# Designing a minibinder for UPF0102 protein OI18_17955

The target is UPF0102 protein OI18_17955, from Flavihumibacter.

Target sequence: MSNHLSVGTGGEKIAADWLEAHGFVVMERNWRSGKREIDIIATKENRLHFIEVKTRRSTAFGMPEVQVDPAKLRSILIAAEAFLEQHPQWRRIQFDVVSIRLRGSDLSIDYFEDV

Starting binder sequence: MAIIRITAYPVDGREFLFLVRVRIDDDNTYTFLVRVRRDDDDVDVDVDDEIRDLPPAIAAALREIARELRSRDYDEDDDVLERYEIRVN

Co-folded model of the target and the binder:
């Protein structure tokens, strides 16, 4: 009776699990620098990825938003630079989005690289 | 030919960040961050360690852009200061 897939886990945990299943090594979740936060920091193939997780529970139809607005991207970049100061071995970076949609019991996960 | 896209973001009024995207070809892209202090008296921005594997033209472009941005008035809360696209043979 305990064979149900749990859909109640937070969006970041779902994204982290998805990333690990796709060859990433997750280094940090909810990493903070001052007032700024990065949802997931992960590595793959000698690149450091800064990943924004978007979770949506809407029944509305439409394309997921893949663009990070300039103010949000600026916030992520400032936090990313602070992380890189503490980890100077990393030189190649990338900014990505994991978009998670919940439609009833179904999950849809989209990965948008190099935003 | 390489295409270099640079976006400059303000940080704390005394610093800015370059987000540098280099496309050498469809399969070779490179992204990195360069922090630049506004109040350095050195006319050359010290970016060498950040971009030593990139063509000298990229370093020269970043230095010129940083020199220009040091002299500009900008709102510290602006999201983006400027965007540049540079083509290098």
């Amino acid at each position: 009776m305990s064979n149900h897939l749990s859909v109640g886990t937070g969006g970041e945990k779902i994204a982290a699990d998805w990333l690990e299943a796709h060859g990433f090594v997750v280094m940090e979740r909810n990493w903070r620098s001052g007032k700024r936060e990065i949802d997931i920091i992960a590595t793959k193939e000698n690149r450091l990825h800064f990943i924004e997780v978007k979770t949506r529970r809407s029944t509305a139809f439409g394309m997921p938003e893949v663009q990070v607005d300039p103010a949000k991207l600026r916030s992520i970049l400032i936090a990313a630079e602070a992380f890189l100061e503490q980890h100077p071995q990393w030189r190649r970076i990338q900014f990505d989005v994991v978009s998670i949609r919940l439609r009833g019991s179904d999950l849809s996960i989209d990965y948008f690289e190099d935003v | 030919m390489a295409i270099i896209r640079i976006t400059a973001y303000p940080v704390d009024g005394r610093e800015f960040l370059f987000l540098v995207r280099v496309r050498i070809d469809d399969d070779n892209t490179y992204t990195f961050l360069v922090r630049v202090r506004r109040d350095d008296d050195d006319v050359d921005v010290d970016v060498d360690d950040e971009i030593r594997d990139l063509p000298p033209a990229i370093a020269a472009a970043l230095r010129e852009i940083a020199r220009e941005l040091r002299s500009r008035d900008y709102d510290e809360d602006d999201d983006v200061l400027e965007r540049y696209e540079i083509r290098v043979n």

Every structure and binding outcome here is a computational prediction, and none comes from an experiment.

## The binder's sheet and the target's helices

Problem: Does Y9F+L17T+Y30K disrupt the binder's predicted association with the target? In the starting binder, our first parent sequence, Tyr9 rests against target Leu73, Arg74 and Leu77, Leu17 against target Leu77, Ile78 and Glu81, and Tyr30 against target Arg92.

Solution: Yes, predicted association is severely disrupted, and the mutant has no reliable placement. A small, polar threonine may cover the target's hydrophobic patch poorly, but any of the changes could contribute.

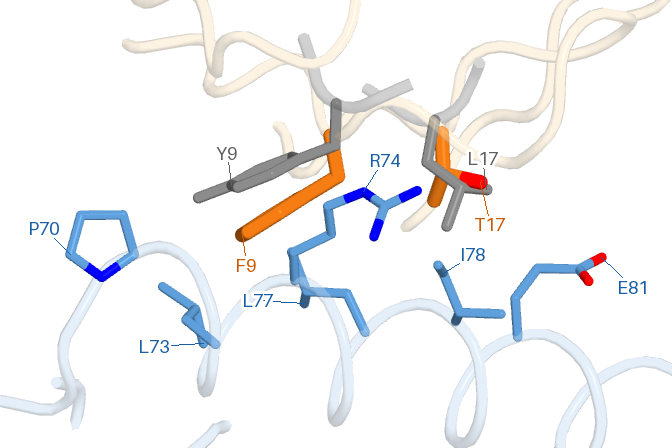
Y9F and L17T, overlaid on the parent's pose near target Pro70, Leu73, Arg74, Leu77, Ile78 and Glu81, with old side chains gray, new ones orange and target residues blue. Each close-up shows one of several predicted models, with close polar atoms joined by dashes; a bond that most other predictions lack is treated as absent in the text.

Problem: Would T31I+F32E+D79A be expected to bind less well than the parent sequence? On the binder's third strand, Thr31 pairs backbone to backbone with target Ile93, and Phe32 grazes target Arg91 and Ile93. Binder loop residue Asp79 meets target Pro70 and Ala71.

Solution: Yes, it is predicted to bind far less well. No convincing complex emerges, so contacts cannot tell us which change is responsible.

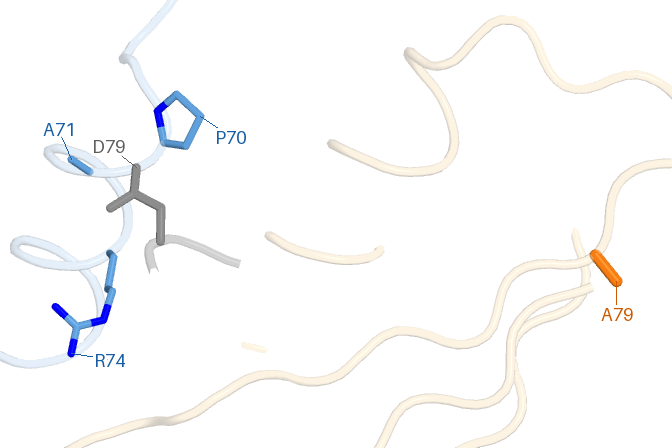
D79A, overlaid on the parent's pose beside target Pro70, Ala71 and Arg74.

Problem: Is R35E deleterious to modelled binding? Arg35, on the binder's third strand, forms salt bridges with Glu81 and Glu85 on a target helix.

Solution: Yes, it is predicted to be deleterious. The new glutamate sits close to both target glutamates, probably turning attraction into repulsion.

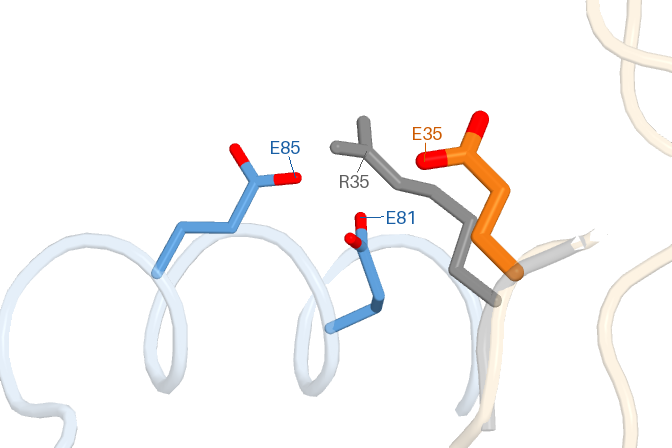
R35E beside target Glu81 and Glu85.

Problem: Does Y9L+R35E+D79E disrupt predicted association? The same charge reversal opposite target Glu81 and Glu85 now comes with changes to binder Tyr9, which touches target Leu73, Arg74 and Leu77, and binder Asp79, which touches target Pro70 and Ala71.

Solution: Yes, modelled association suffers greatly, leaving the binder's position uncertain. The loss exceeds that of R35E alone, suggesting an added cost from one or both companions.

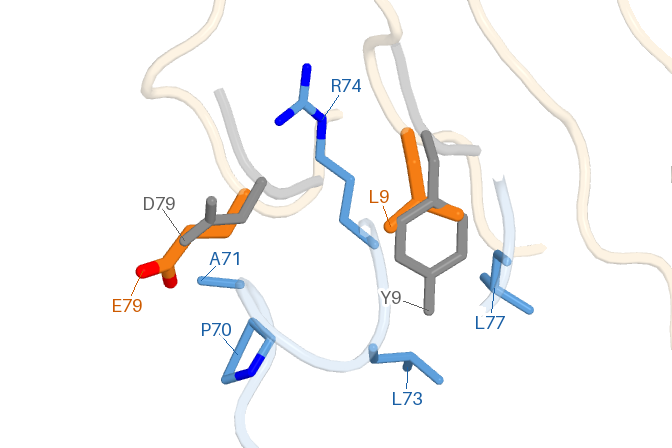
Y9L and D79E with target Pro70, Ala71, Leu73, Arg74 and Leu77.

Problem: Would L33K be expected to bind less well than the parent sequence? Leu33, on the binder's third strand, nestles between the target's helical Ala80 and Glu81 and its strand residue Ile93.

Solution: Yes, predicted binding is far weaker, with no dependable bound arrangement. Burying a charge in this largely hydrophobic spot probably costs more than the nearby glutamate can repay.

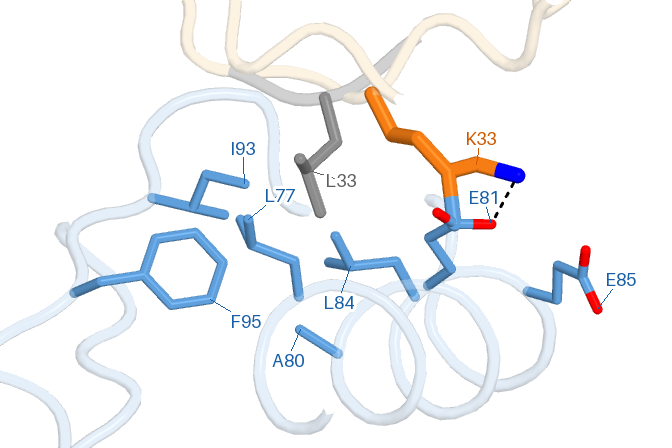
L33K among target Leu77, Ala80, Glu81, Leu84, Glu85, Ile93 and Phe95.

Problem: Is L33Y+R52E+E76D deleterious to computed binding? Binder Leu33 touches target Ala80, Glu81 and Ile93. In the binder's loops, Arg52 skims target Arg91, and Glu76 makes a backbone hydrogen bond to target Arg74.

Solution: Yes, it is predicted to be highly deleterious, and no trustworthy complex forms. Tyrosine may be too bulky for the leucine's niche, although the loop changes could also matter.

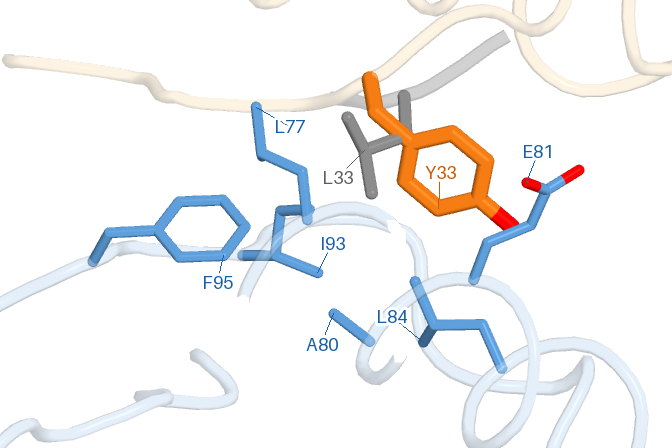
L33Y among target Leu77, Ala80, Glu81, Leu84, Ile93 and Phe95.

## The strand pairing and the second strand

Problem: Does T31S disrupt modelled association? Binder Thr31 lies against target Ile93, and their backbones share a hydrogen bond.

Solution: No, predicted association is promoted, and T31S joins the parent sequence. Serine keeps both interactions while dropping threonine's methyl group. A smaller side chain may ease the fit between the strands, but the contacts themselves do not explain the gain.

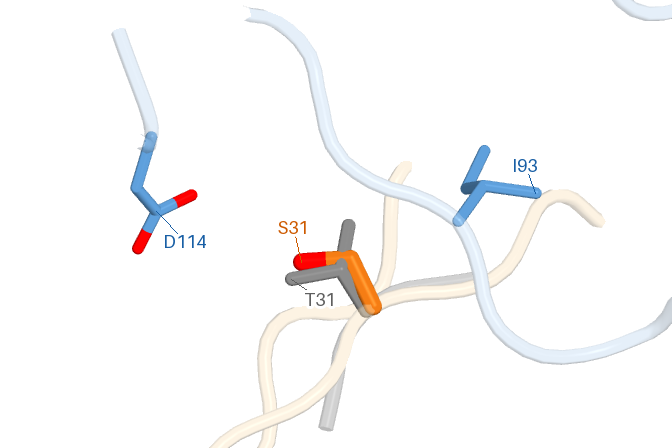
T31S with target Ile93 and Asp114.

Problem: Would L17Y+E50L+D79E be predicted to bind less well than the new parent sequence? Leu17, on the binder's second strand, covers target Leu77, Ile78 and Glu81. Binder Glu50 only brushes target Arg91, while binder Asp79 meets target Pro70 and Ala71.

Solution: Yes, it is expected to bind far less well, and it cannot be placed with confidence. Crowding at binder position 17 is one possibility, which this combination cannot isolate.

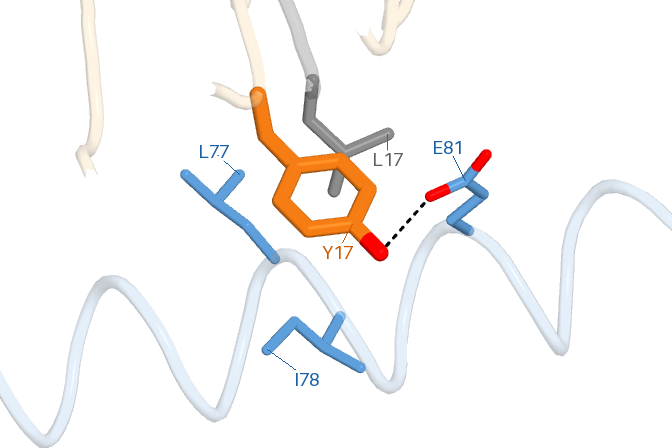
L17Y, from the combined mutant, beside target Leu77, Ile78 and Glu81.

Problem: Is L17Y by itself deleterious to modelled binding? Only the binder leucine facing target Leu77, Ile78 and Glu81 changes.

Solution: Yes, it is strongly deleterious to predicted binding, again without a reliable complex. This change is enough to cause a large loss, probably because a broad, rigid ring with a polar tip cannot fit the helix as leucine does.

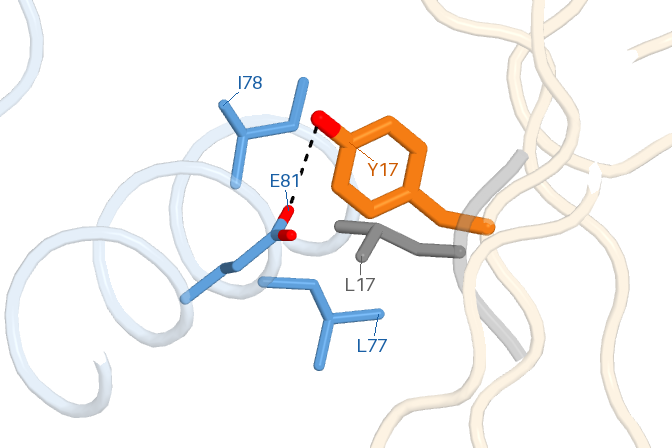
L17Y alone beside target Leu77, Ile78 and Glu81.

Problem: Does R21Y+Y30P+S31M disrupt predicted association? Arg21, on the binder's second strand, forms a salt bridge with target Asp114 and a hydrogen bond to the backbone of target Val115. Binder Tyr30 leans on target Arg92, and binder Ser31 pairs with target Ile93.

Solution: Yes, computed association is badly disrupted, with no credible bound position. Proline lacks a backbone amide hydrogen and often distorts strands, though the lost arginine or larger methionine could equally be responsible.

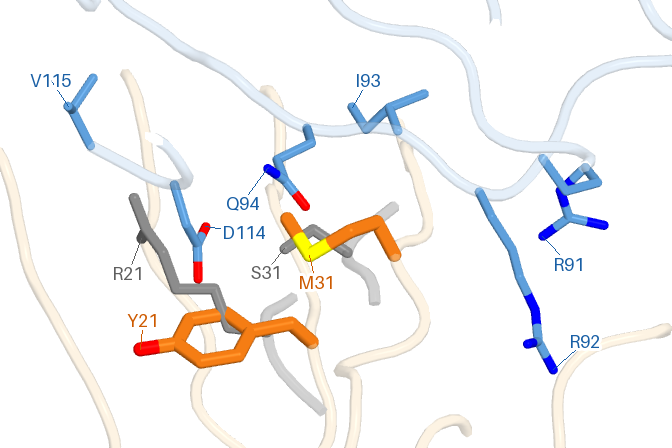
S31M and R21Y, overlaid on the parent's pose near target Arg91, Arg92, Ile93, Gln94, Asp114 and Val115.

## The charged rim

Problem: Would D12E be expected to bind less well than the parent sequence? Asp12, on the binder's first strand, makes only glancing contact with target Arg74.

Solution: No, it is predicted to bind better, and D12E is carried forward. Glu12 has no lasting target contact. Elsewhere, binder Asp46 and Glu50 gain salt bridges to target Arg91 and Arg92, respectively, and binder Glu76 regains its backbone hydrogen bond to target Arg74. The benefit appears indirect, perhaps through a small shift in how the binder sits.

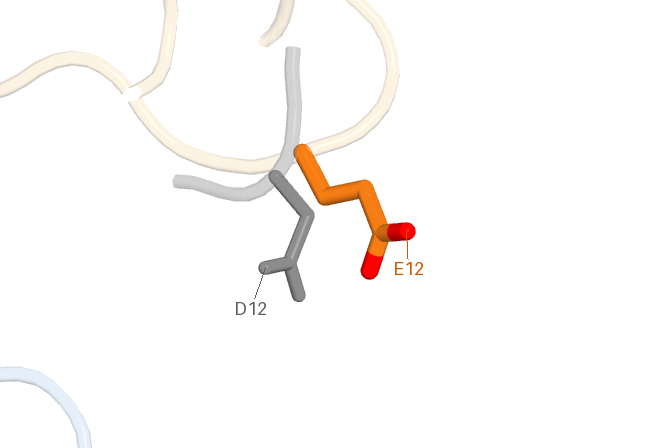
D12E, with no target residue near enough to draw.

Problem: Is T29Q+D48W+D79Y deleterious to computed binding? Thr29, on the binder's third strand, makes backbone hydrogen bonds to target Arg47 and Arg92. In the binder's loops, Asp48 grazes target Arg91, and Asp79 meets target Pro70 and Ala71.

Solution: Yes, predicted binding falls sharply. Gln29 keeps only the bond to target Arg92, Trp48 finds no stable partner, and Tyr79 touches only target Pro70. Binder Tyr9 picks up target Leu73, but the interactions that arrived with D12E disappear. Trading acids for bulky aromatics may suit this arginine-rich surface poorly.

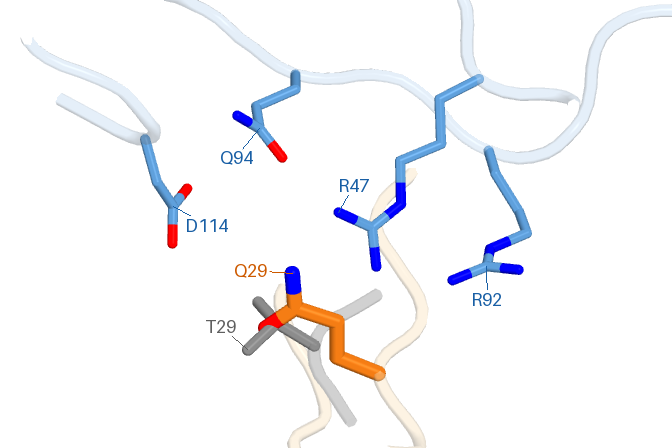
T29Q with target Arg47, Arg92, Gln94 and Asp114.

Problem: Does F32Y disrupt modelled association? It adds a hydroxyl to binder Phe32, which lightly touches target Arg91 and Ile93.

Solution: No, predicted association is essentially unaffected, and the parent sequence keeps phenylalanine. Tyr32 lies against target Arg91 and Arg92, binder Leu33 reaches target Leu84, and binder Arg37 forms a salt bridge with target Glu85. Extra contacts do not necessarily bring a gain.

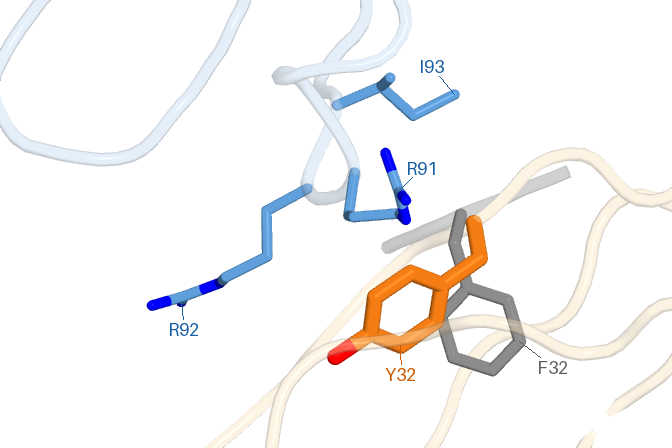
F32Y beside target Arg91, Arg92 and Ile93.

Problem: Would T29R+R35K+R37P be predicted to bind less well than the parent sequence? Binder Thr29 makes backbone hydrogen bonds to target Arg47 and Arg92. Binder Arg35 now contacts target Glu81 through packing and a salt bridge, while binder loop residue Arg37 has no consistent partner.

Solution: No, it is expected to bind better, and all three changes enter the parent sequence. Arg29 keeps the backbone bond to target Arg47 and adds a salt bridge to target Asp114. Lys35 pairs with both target Glu81 and Glu85, and Pro37 makes no lasting contact. Better charge matching plausibly outweighs the lost links from binder positions 29 and 50 to target Arg92, though no single change can claim the gain.

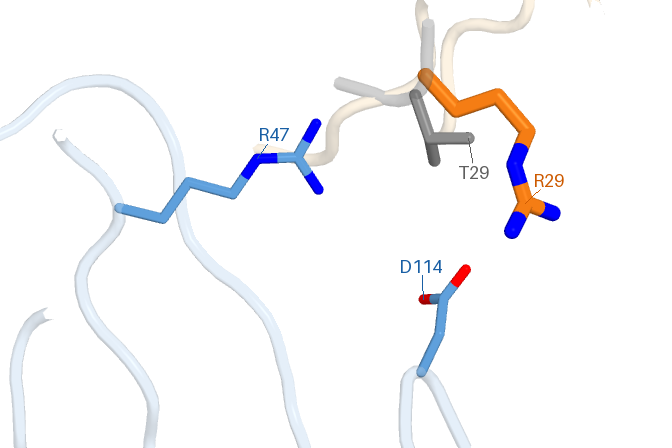
T29R with target Arg47 and Asp114.

Problem: Is D46E deleterious to modelled binding? Binder loop residue Asp46 sits against target Arg91 and forms a salt bridge with it.

Solution: Yes, it is predicted to be deleterious. Glu46 keeps the salt bridge but loses the close packing, while binder Glu50 recovers its bridge to target Arg92. With charge unchanged, the extra methylene probably makes for a poorer fit.

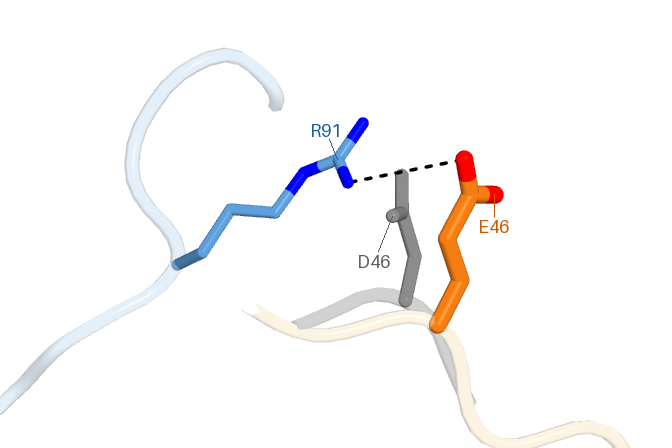
D46E beside target Arg91.

## Along the third strand

Problem: Does L33V disrupt predicted association? In the parent sequence, Leu33 fits among target Ala80, Glu81, Leu84 and Ile93.

Solution: Yes, modelled association is greatly disrupted. Val33 touches target Leu77, Glu81 and Ile93 but misses Ala80 and Leu84, and a salt bridge from binder Glu50 to target Arg92 does not compensate. Valine seems too short. Together with the lysine and tyrosine mutants, this suggests that the niche selects for shape as well as hydrophobicity.

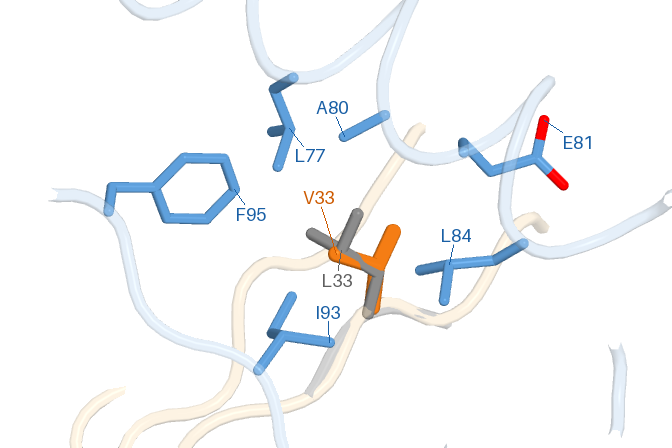
L33V among target Leu77, Ala80, Glu81, Leu84, Ile93 and Phe95.

Problem: Would R29H be expected to bind less well than the parent sequence? Binder Arg29 has a backbone hydrogen bond to target Arg47 and a salt bridge with target Asp114.

Solution: Yes, it is predicted to bind less well. His29 retains the backbone bond and both touches and hydrogen-bonds to target Asp114, while binder Glu50 again pairs with target Arg92. A shorter, mostly neutral histidine probably cannot replace arginine's charge attraction.

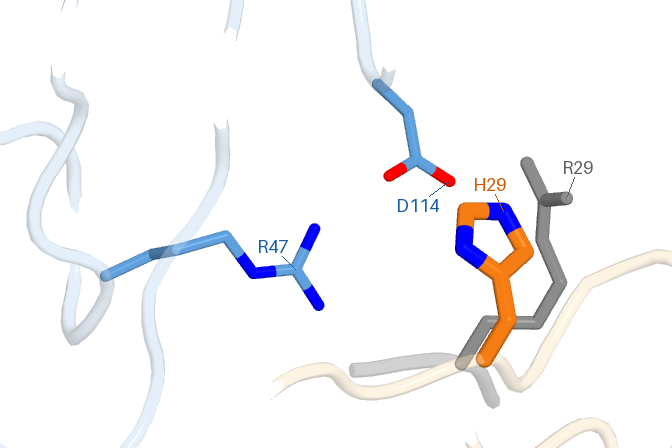
R29H with target Arg47 and Asp114.

Problem: Is P10A+F32Y+R63E deleterious to predicted binding? Pro10, on the binder's first strand, rests against target Arg74 and makes a backbone hydrogen bond to it. Binder Phe32 skims target Arg91 and Ile93, and Arg63, on the binder's helix, has no persistent target contact.

Solution: Yes, computed binding weakens. Ala10 keeps the hydrogen bond but loses the packing, Tyr32 meets target Arg91, and binder Asp78 loses its backbone bond to target Arg74. Since F32Y is neutral in an earlier parent, a looser hold on Arg74 is a plausible cause, though R63E cannot be excluded.

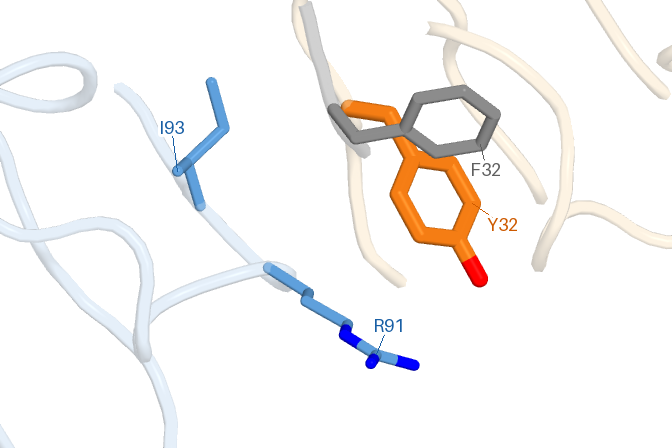
F32Y beside target Arg91 and Ile93.

Problem: Does R29F disrupt modelled association? An uncharged ring replaces the binder arginine that pairs with target Asp114 and makes a backbone bond to target Arg47.

Solution: Yes, predicted association is disrupted. Phe29 preserves the backbone bond and lies against both target residues, and binder Arg23 picks up a salt bridge to target Asp114. As with histidine, ring contact seems a poor substitute for a positive charge at this position.

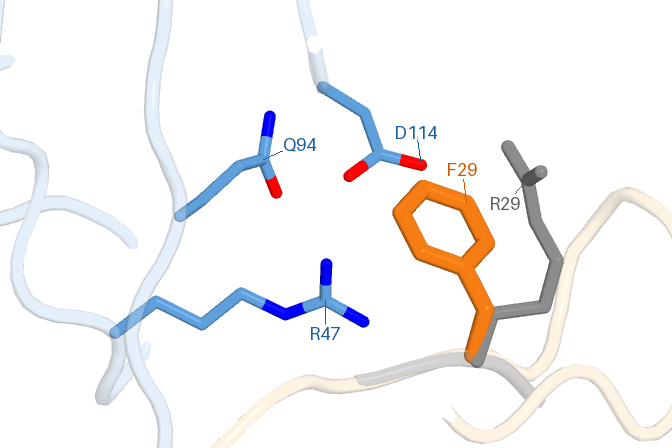
R29F with target Arg47, Gln94 and Asp114.

## The whole interface

The best design overall carries D12E+T29R+T31S+R35K+R37P. It is predicted to bind far better than the starting binder, with a confidently modelled interface.

Final binder sequence: MAIIRITAYPVEGREFLFLVRVRIDDDNRYSFLVKVPRDDDDVDVDVDDEIRDLPPAIAAALREIARELRSRDYDEDDDVLERYEIRVN

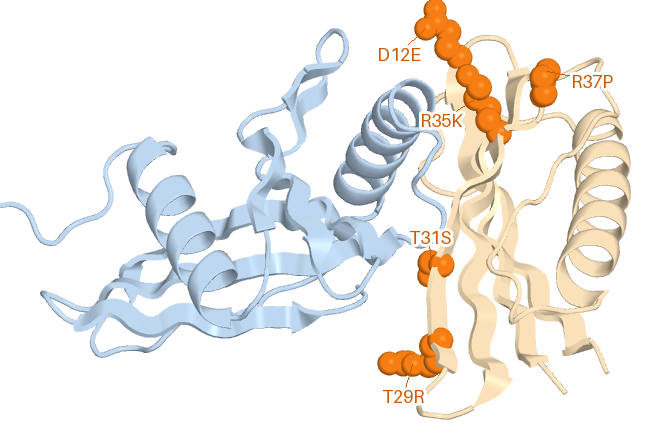
The final complex, with the target pale blue, the binder pale orange and side chains that differ from the start as orange spheres.

The predictions favor a closely fitted hydrophobic center: binder Leu17 against target Leu77 and Ile78, and binder Leu33 among target Ala80, Leu84 and Ile93. Binder Tyr9, Pro10, Val11 and Leu19 extend the coverage over target Arg74, Leu77 and Ile78, although their individual contributions are untested. At binder position 31, where the backbone pairs with target Ile93, a small serine is preferred to threonine.

Around that center, the predictions favor complementary charges of suitable reach. These are arginine at binder position 29 for target Asp114, lysine or arginine at 35 for target Glu81 and Glu85, and the shorter acid, aspartate, at 46 for target Arg91.

The predictions argue against tyrosine at binder position 17, a charged or shortened side chain at 33, an acid at 35, and a neutral ring in place of arginine at 29. Even conservative changes deserve care, since a single carbon at position 31, 33 or 46 is enough to shift predicted binding.